# Substitutions in a nanobody against glutathione-specific gamma-glutamylcyclotransferase

A tryptophan on a strand stands out in a site otherwise made of loops on the target, glutathione-specific gamma-glutamylcyclotransferase from a Rhodospirillaceae bacterium. All structures and outcomes here come from computation, and none has been measured.

Target sequence: MTPLSDKQLEDSLQKTLKENNDCKKVWVFAYGALMWAPCFKPEASSTGILKGWARKPCLWTLTARGSPEKPGIVFALDEAKGKVCNGLLLKISPSRLKTDLLSLWQREMYMGLYKPAWLPVTTEGKEIMAICFVVNRNHKLFIRDLSKISLIYAISDAQGEYGTCLEYYQKTLSSLNKLGLEDTDIQKLTAEVMKKSDI

Starting nanobody: EVQLAESGGGLVEPGGSLRLSCAASGRDFSIIAMGWGRQAPGKQRELVATIDLYGKIKYVDSVKGRFTISRDNAKNTVYLQMNSLKPEDTAVYYCNAIVVFPGGGLEHSWGQGTQVTVSS

Folding the sequences together gives this model.
């Protein structure tokens, strides 16, 4: 499996921009590390709700928040009928549009873990079409089903160059809490991981 | 289900070289990394070199600059070139594969091991 080249990243970005003819203002929906460690300075932000999708712990990682010895598990956005994903809309500055979007593509698309999609995100009673990075279910690192016990053990044991896998969950929840948002499923899972780690 | 076959161990003098190889076979899994661990007498097994599905390589500090991991994806085979061998490198070397199964479960699989002895 080969990471995307700069040309392939550029082509993917251009294809995505063409898929939304009305898009003169570009918003990105952040639901994980982009909320607390974005790779660009957003021009504006607003809380948002994405209906029909969930933040799921469904990707193995051997880097950043994991290692080959102790692989970690990170979030992706996966389709989930009847559920919602709370997150943060980030507006790309029109004056830095290409530069910031290429940085975002390098961060999110390099490993083939995600697919870009234009999805309606509800904010302040309105729907805004935003770029969302949803899971690539065909990727070898995608977790289709895994026992809760296995999830807890993997998250509690893993660490990488950016810190522990547990810290990644805690920072995501902290970011949501500061915005007045919740994710009950991730709150419960994170609490279970913390309970295991107190041994 | 994953079967790992190591070869290339032996007795060598300090400063010498050995090349280990390991082929993976089996069904109903995807390999996301391969590597080598070693277990010296009285010590726990440690991973010393890995190469992932994107070609990213990691070494432990004690072998960095002396050992080189490489792979042949067509053959599901990983190699470890060990140069400038020291008595401290004496251990059983185990092939390792990190595999994911269709449901998303992840497992380390280990070979039977090959002895490397560095002695004058």
């Amino acid at each position: 499996m080969t990471p995307l080249s700069d040309k392939q990243l550029e082509d993917s970005l251009q294809k995505t921009l063409k898929e939304n003819n009305d898009c003169k203002k570009v918003w990105v929906f952040a639901y994980g590390a982009l909320m607390w460690a974005p790779c660009f300075k957003p021009e504006a932000s607003s809380t948002g709700i994405l209906k029909g999708w969930a933040r799921k712990p469904c990707l193995w990682t051997l880097t950043a928040r994991g290692s080959p010895e102790k692989p970690g598990i990170v979030f992706a956005l996966d389709e989930a009928k009847g559920k919602v994903c709370n997150g943060l809309l980030l507006k790309i500055s029109p004056s830095r549009l290409k530069t910031d979007l290429l940085s975002l593509w390098q961060r999110e698309m390099y490993m083939g873990l995600y697919k870009p999609a234009w999805l309606p995100v509800t904010t302040e009673g309105k729907e805004i079409m935003a770029i969302c990075f949803v899971v690539n279910r065909n990727h070898k690192l995608f977790i289709r089903d895994l026992s809760k016990i296995s999830l807890i053990y993997a998250i509690s044991d893993a660490q990488g160059e950016y810190g522990t896998c547990l810290e990644y969950y805690q920072k995501t929840l902290s970011s949501l809490n500061k915005l007045g948002l919740e994710d009950t499923d991730i709150q419960k899972l994170t609490a279970e991981v913390m309970k295991k780690s107190d041994i | 289900e994953v079967q790992l076959a190591e070869s290339g161990g032996g007795l060598v003098e300090p400063g010498g070289s050995l090349r280990l190889s390991c082929a993976a076979s089996g069904r109903d899994f995807s390999i996301i990394a391969m590597g080598w661990g070693r277990q010296a007498p009285g010590k726990q097994r440690e991973l010393v070199a890995t190469i992932d599905l994107y070609g990213k390589i990691k070494y432990v500090d004690s072998v960095k600059g002396r050992f080189t991991i490489s792979r042949d994806n067509a053959k599901n085979t990983v190699y470890l070139q060990m140069n400038s061998l020291k008595p401290e490198d004496t251990a059983v070397y185990y092939c390792n594969a990190i595999v994911v199964f269709p449901g998303g479960g992840l497992e380390h699989s280990w070979g039977q091991g090959t002895q490397v002895t560095v002695s004058s």

Numbering runs sequentially along each chain. Every round alters the baseline, the best nanobody so far, in its framework or its binding loops (CDR1, CDR2 and CDR3).

## Round 1: Ile31→Thr, Ile98→His, Gly103→Glu

How do more polar residues fare in CDR1 and CDR3?

They rank far lower, and no reliable complex is predicted. In the baseline, Ile31 grazes the target's Lys140, Ile98 rests on its Pro68, and Gly103 hydrogen-bonds, backbone to backbone, with its Arg144 and Asp145. Glutamate may be repelled by that aspartate.

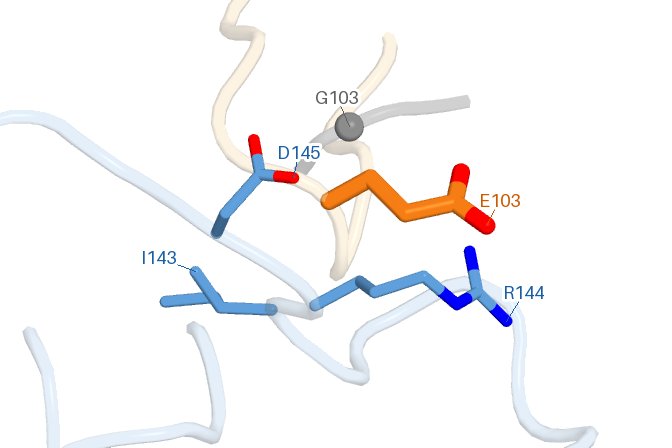
Gly103→Glu is overlaid on the earlier pose, with the old residue gray, the new orange, and target residues including Arg144 and Asp145 blue. In every panel, a dashed line is a polar contact in that particular model; the text follows the consensus of the predictions, so the two can differ.

## Round 2: Leu53→Val, Tyr54→Leu, Gly103→Pro

What follows from smaller CDR2 residues and a CDR3 proline?

The calculation strongly disfavors them and cannot place the nanobody reliably. Leucine cannot reproduce Tyr54's hydrogen bonds to the target's His139 and Met111 backbone. Proline lacks an amide hydrogen, which could upset the backbone pairing at 103.

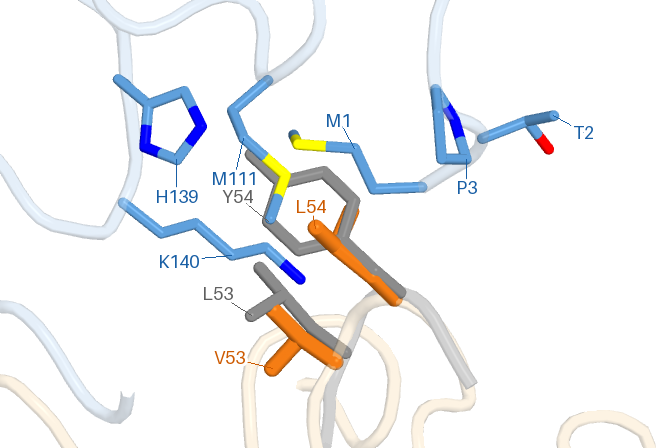
Tyr54→Leu and Leu53→Val are overlaid on the earlier pose near target Met1, Pro3, Met111 and His139.

## Round 3: Ile32→Leu, Asp52→Leu

Does leucine suit these CDR1 and CDR2 positions?

The pair scores far below the baseline, with an uncertain pose. Ile32 sits against the target's Leu62 and Leu141, while Asp52 only brushes that Leu62. Isoleucine's branching may matter on this hydrophobic patch.

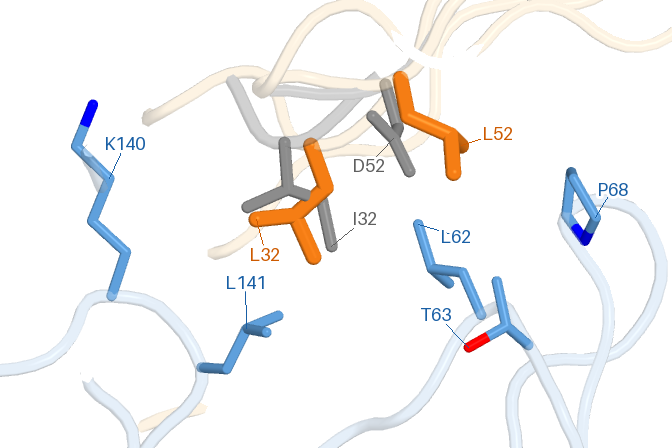
Ile32→Leu and Asp52→Leu appear with target Leu62, Pro68 and Leu141.

## Round 4: Ser30→Asp, Ile32→Leu, Ile98→Gln

What if Ile32→Leu comes with polar substitutions instead?

This too ranks far lower, without a dependable pose. Ser30 and Ile32 normally meet the target's Lys140 and Leu141, respectively, and polar glutamine may be a poor replacement for Ile98 against the ring of target Pro68.

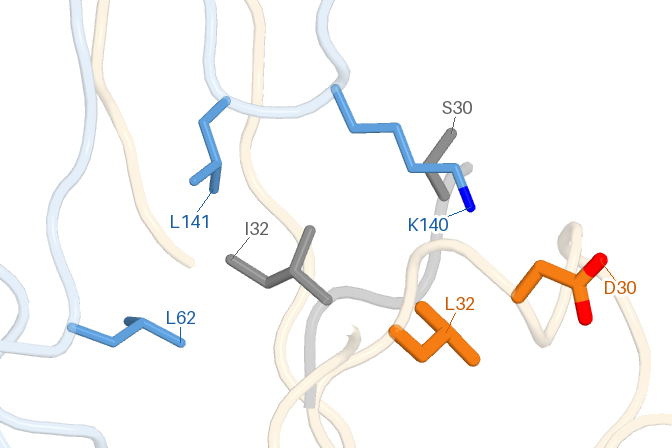
Ser30→Asp and Ile32→Leu are overlaid on the earlier pose beside target Leu62, Lys140 and Leu141.

## Round 5: Leu53→Asp, Val100→Leu, His108→Trp

How does an acid in CDR2 combine with a bulkier CDR3?

The combination is expected to hurt greatly, and its placement is unresolved. Aspartate puts charge where Leu53 meets the target's Met1. Tryptophan may not preserve His108's hydrogen bonds to the backbone of target Pro68 and Glu69.

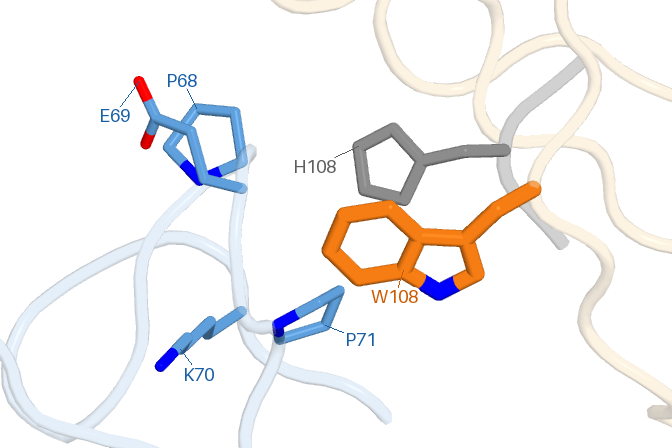
His108→Trp is shown with target Pro68, Glu69 and Pro71.

## Round 6: Tyr54→Arg, Gly103→Asn, Leu106→Ile

What does a CDR2 arginine do alongside these CDR3 substitutions?

The variant ranks far lower and yields no trustworthy complex. It gives up Tyr54's ring against the target's Met1, Pro3 and Met111, restricts the backbone at 103, and reshapes the side chain facing target Trp60 and Pro71. Any of these could be responsible.

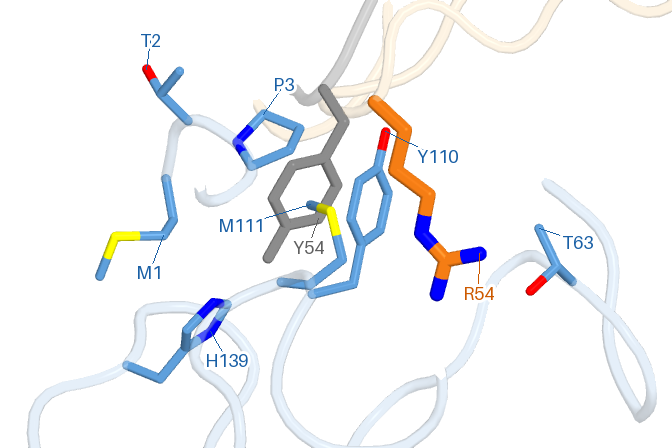
Tyr54→Arg is shown among target Met1, Pro3, Met111 and His139.

## Round 7: Leu53→Tyr, Ile98→Leu, Gly105→Ser

What does a CDR2 tyrosine do alongside these CDR3 substitutions?

The variant ranks higher and becomes the baseline. Tyr53 reaches beyond the target's Met1 to its Leu62 and Leu141, while Leu98 adds target Pro71 to Pro68. Ser105 stays peripheral. The nanobody's Lys56 gains a salt bridge to target Glu161, although Tyr54 loses its Met1 contact and His139 hydrogen bond. Broader hydrophobic coverage plausibly contributes.

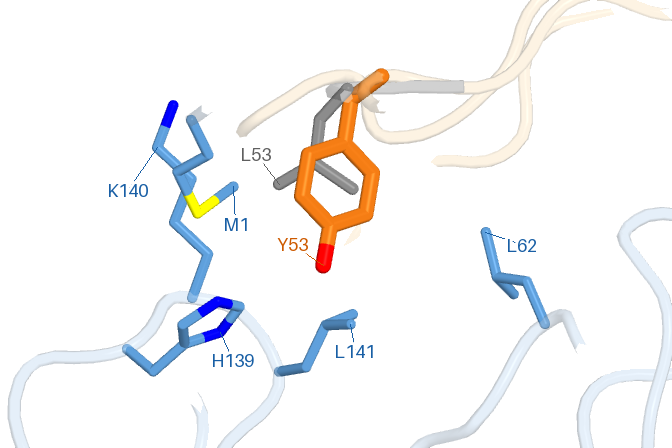
Leu53→Tyr is shown with target Met1, Leu62 and Leu141.

## Round 8: Ser30→Asp, Thr50→Met

How do aspartate in CDR1 and methionine in CDR2 fare?

They score about level with the baseline and are not kept. Asp30 adds a salt bridge to the target's Lys140, and Met50 presses on target Pro68, which threonine only skims. These added contacts bring no evident net gain.

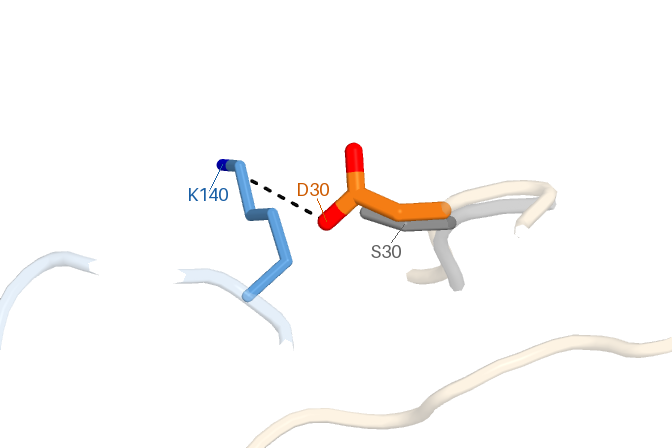
Ser30→Asp appears beside target Lys140.

## Round 9: Lys56→Leu, Val100→Asp, Ser105→Arg

What happens when charges are rearranged across CDR2 and CDR3?

The result is strongly disfavored, with no reliable pose. Leucine cannot keep Lys56's salt bridge to the target's Glu161. Positions 100 and 105 touch the target only lightly, so their new charges may lack suitable partners.

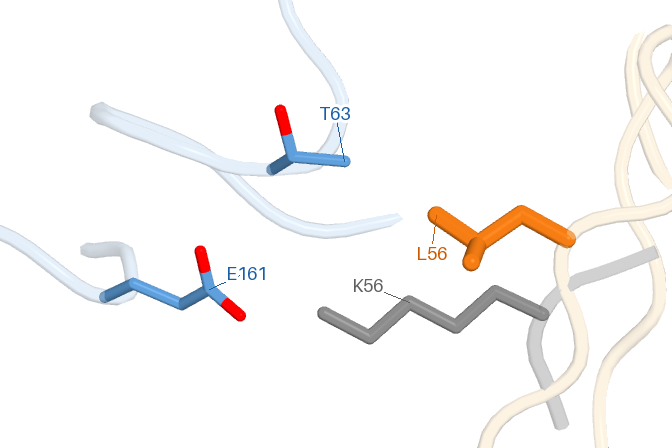
Lys56→Leu appears with target Thr63 and Glu161.

## Round 10: Thr50→Asn, Tyr53→Phe, Gly103→Phe

Do asparagine and a pair of phenylalanines suit CDR2 and CDR3?

Together they rank lower. Phe53 adds contacts with the target's His139 and Lys140, Phe103 keeps the backbone pairing and leans on target Arg144, and Asn50 stays marginal. However, the nanobody's Lys56 loses its salt bridge, which may outweigh the extra packing.

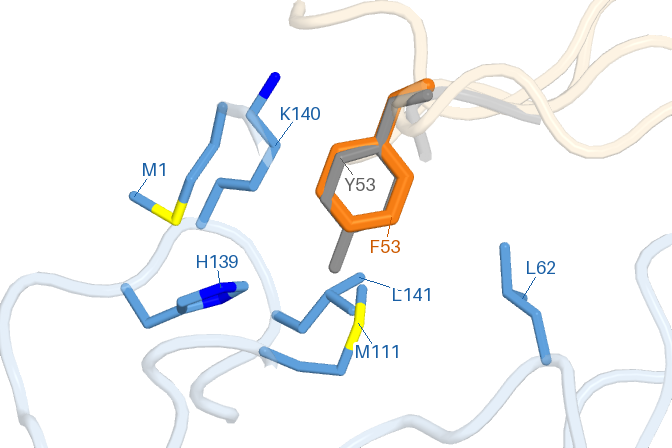
Tyr53→Phe is shown among target Met1, Leu62, His139, Lys140 and Leu141.

## Round 11: Ser30→Asn, Ala33→Leu

What comes of enlarging these CDR1 side chains?

The variant scores below the baseline. Asn30 still meets the target's Lys140, and Leu33 now presses on its Pro68. Elsewhere, Leu98 loses its packing on that proline, His108 its packing on target Glu69, and Lys56 its salt bridge. Leu33 may be crowding its neighbors.

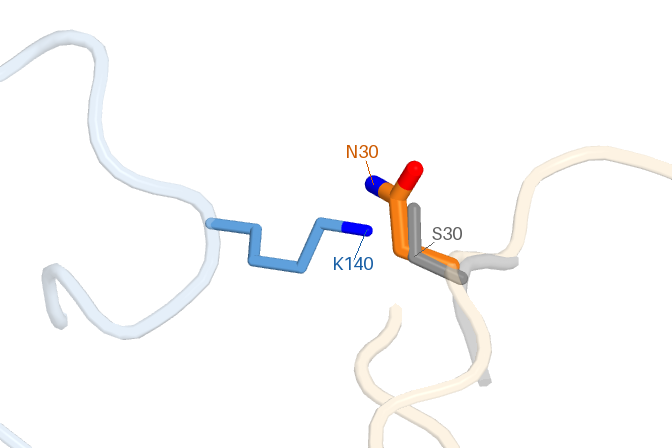
Ser30→Asn appears beside target Lys140.

## Round 12: Asp52→Ile, Lys56→Arg, Leu106→Val

How do isoleucine and arginine in CDR2 combine with valine in CDR3?

The calculation favors them, and all three are carried forward. Ile52 settles against the target's Leu62 and Pro68, nonpolar residues that aspartate hardly reaches and that probably suit isoleucine better. Arg56 keeps the bridge to target Glu161 and adds contact with its Thr63. Val106 retains target Trp60 but gives up Pro71.

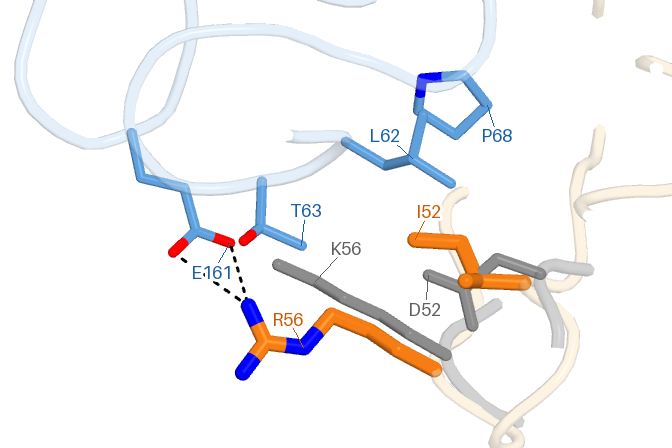
Asp52→Ile and Lys56→Arg are shown with target Leu62, Thr63, Pro68 and Glu161.

## Round 13: Ser30→Asp, Val100→Ile

What if the CDR1 aspartate is paired with isoleucine in CDR3?

This pair ranks higher and becomes the baseline. Asp30 only grazes the target's Lys140, without the salt bridge of round 8. Ile100 brushes target Leu141 as well as Trp60 and Lys140. Such light contacts do not explain the gain.

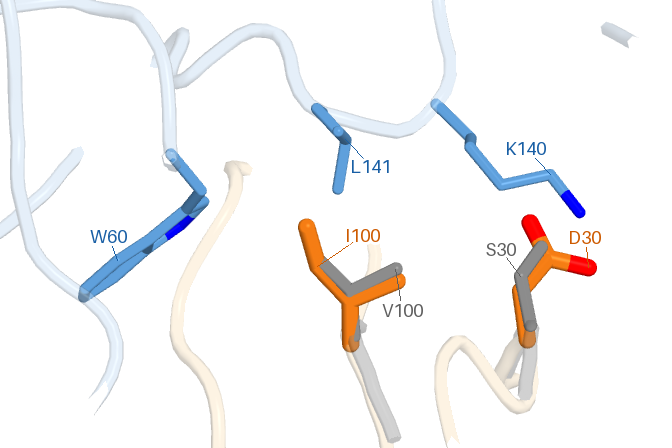
Val100→Ile and Ser30→Asp appear with target Trp60, Lys140 and Leu141.

## Round 14: Thr50→Tyr, Gly103→Val, Val106→Gln

How do larger residues fare across CDR2 and CDR3?

They score far below the baseline. Tyr50 still meets the target's Pro68, Val103 keeps the backbone pairing, and Gln106 reaches target Pro71 as well as Trp60. The contacts leave the drop unexplained.

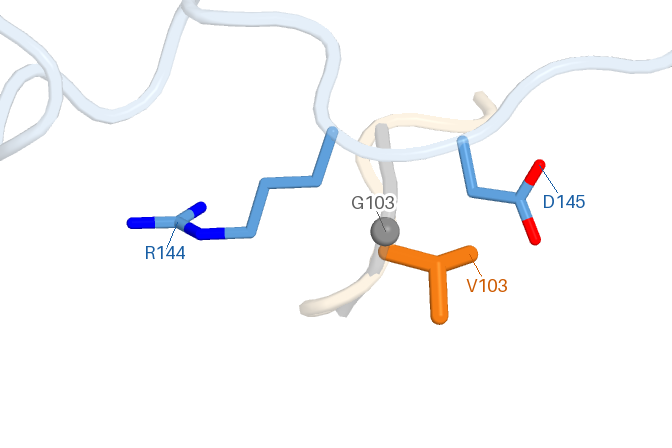
Gly103→Val is shown with target Arg144 and Asp145.

## Round 15: Ile100→Tyr, Val106→Gln

What if Val106→Gln comes with a CDR3 tyrosine instead?

The pair is expected to hurt greatly, and no dependable pose emerges. Tyrosine may be too large where Ile100 skims the target's Trp60, Lys140 and Leu141, while glutamine replaces a nonpolar partner of that tryptophan.

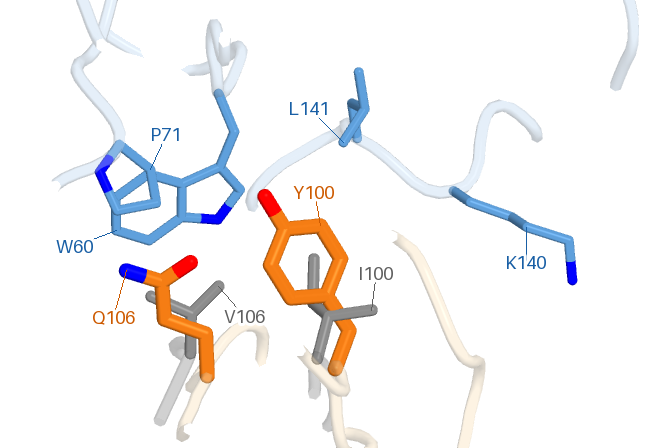
Val106→Gln and Ile100→Tyr appear with target Trp60, Pro71, Lys140 and Leu141.

## Round 16: Arg56→Gly, Gly104→Asn

What happens when CDR2 gains a glycine and CDR3 gives one up?

The variant ranks far lower. Gly56 loses arginine's contacts with the target's Thr63 and Glu161. Asn104 keeps the backbone hydrogen bond to target Trp60 and adds bonds to the Phe142 and Arg144 backbone, but the nanobody's Gly103 loses its pairing. The new bonds apparently do not compensate.

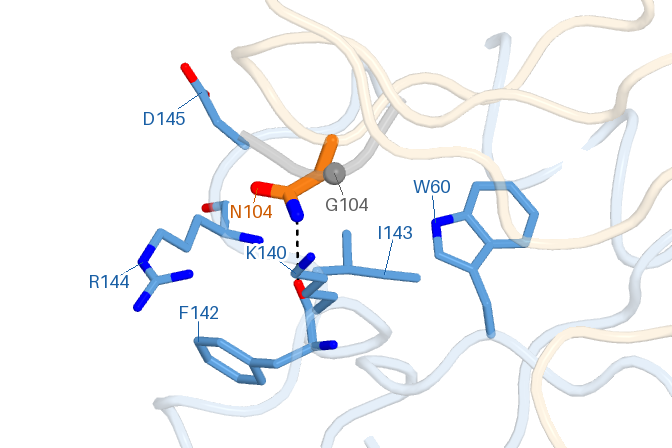
Gly104→Asn is shown among target Trp60, Phe142, Ile143 and Arg144.

## Round 17: Thr50→Phe, Gly104→Trp

Do aromatic rings suit these CDR2 and CDR3 positions?

The calculation strongly disfavors them. Phe50 keeps contact with the target's Pro68. Trp104 lies against target Ile143, Arg144 and Asp145, but the hydrogen bond to Trp60 and the pairing of the nanobody's Gly103 both disappear. The indole probably pushes the two backbones apart.

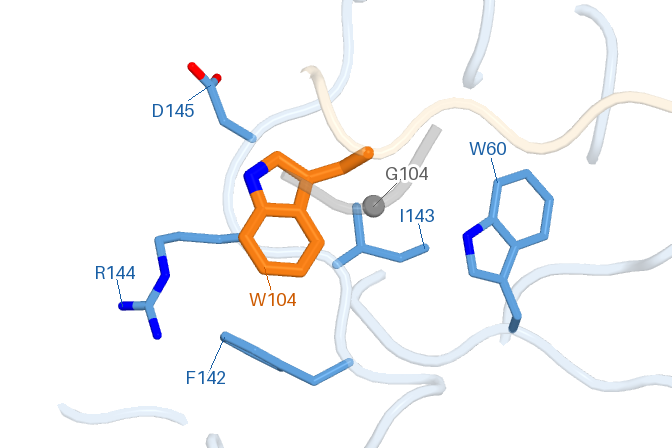
Gly104→Trp appears with target Trp60, Ile143, Arg144 and Asp145.

## Round 18: Leu98→Val, Gly103→Asn, Gly104→Asp

How does CDR3 respond to valine plus polar replacements for these glycines?

It ranks lower. The shorter Val98 loses the target's Pro71, and Asn103 loses the backbone pairing. Asp104 keeps the bond to target Trp60 and itself bonds to the Arg144 and Asp145 backbone, possibly competing with position 103.

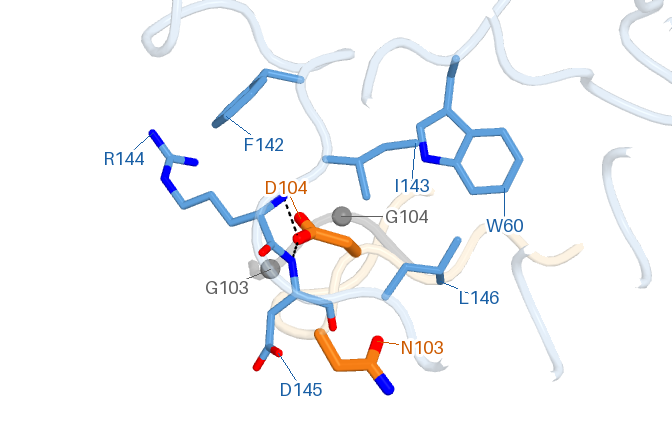
Gly104→Asp and Gly103→Asn are shown with target Trp60, Arg144, Asp145 and Leu146.

## The resulting design

The best design combines rounds 7, 12 and 13 and ranks far above the start, with a confidently predicted interface. It carries Ser30→Asp, Asp52→Ile, Leu53→Tyr, Lys56→Arg, Ile98→Leu, Val100→Ile, Gly105→Ser and Leu106→Val.

Its sequence: EVQLAESGGGLVEPGGSLRLSCAASGRDFDIIAMGWGRQAPGKQRELVATIIYYGRIKYVDSVKGRFTISRDNAKNTVYLQMNSLKPEDTAVYYCNALVIFPGGSVEHSWGQGTQVTVSS

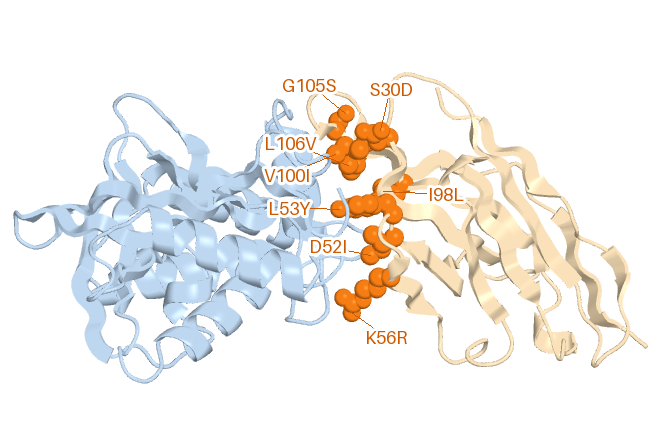
The whole complex shows the target in pale blue and the nanobody in pale orange, with substituted side chains as orange spheres.

## What this target wants from a binder

The predictions favor aliphatic side chains on the target's nonpolar surfaces: Ile32 and Ile52 around its Leu62, Leu98 across its Pro68 and Pro71, and Val106 on its Trp60. They also favor CDR2 tyrosines, with Tyr53 hydrogen-bonding to target His139 and Tyr54 lying against target Pro3 and Met111.

For polar contacts, they favor a positive residue at 56 facing target Glu161, and keeping His108 bonded to the backbone of target Pro68 and Glu69. Glycines at 103 and 104 let the nanobody's backbone bond to the target's Arg144, Asp145 and Trp60.

Every variant that replaces either glycine ranks lower, as does every one that replaces Ile32 or Tyr54, removes the charge at 56, or puts a polar residue at 98 or 106. Because substitutions always come in groups, these are patterns to avoid rather than isolated effects. Extra contacts are not expected to help when they cost the backbone pairing or the salt bridge to target Glu161.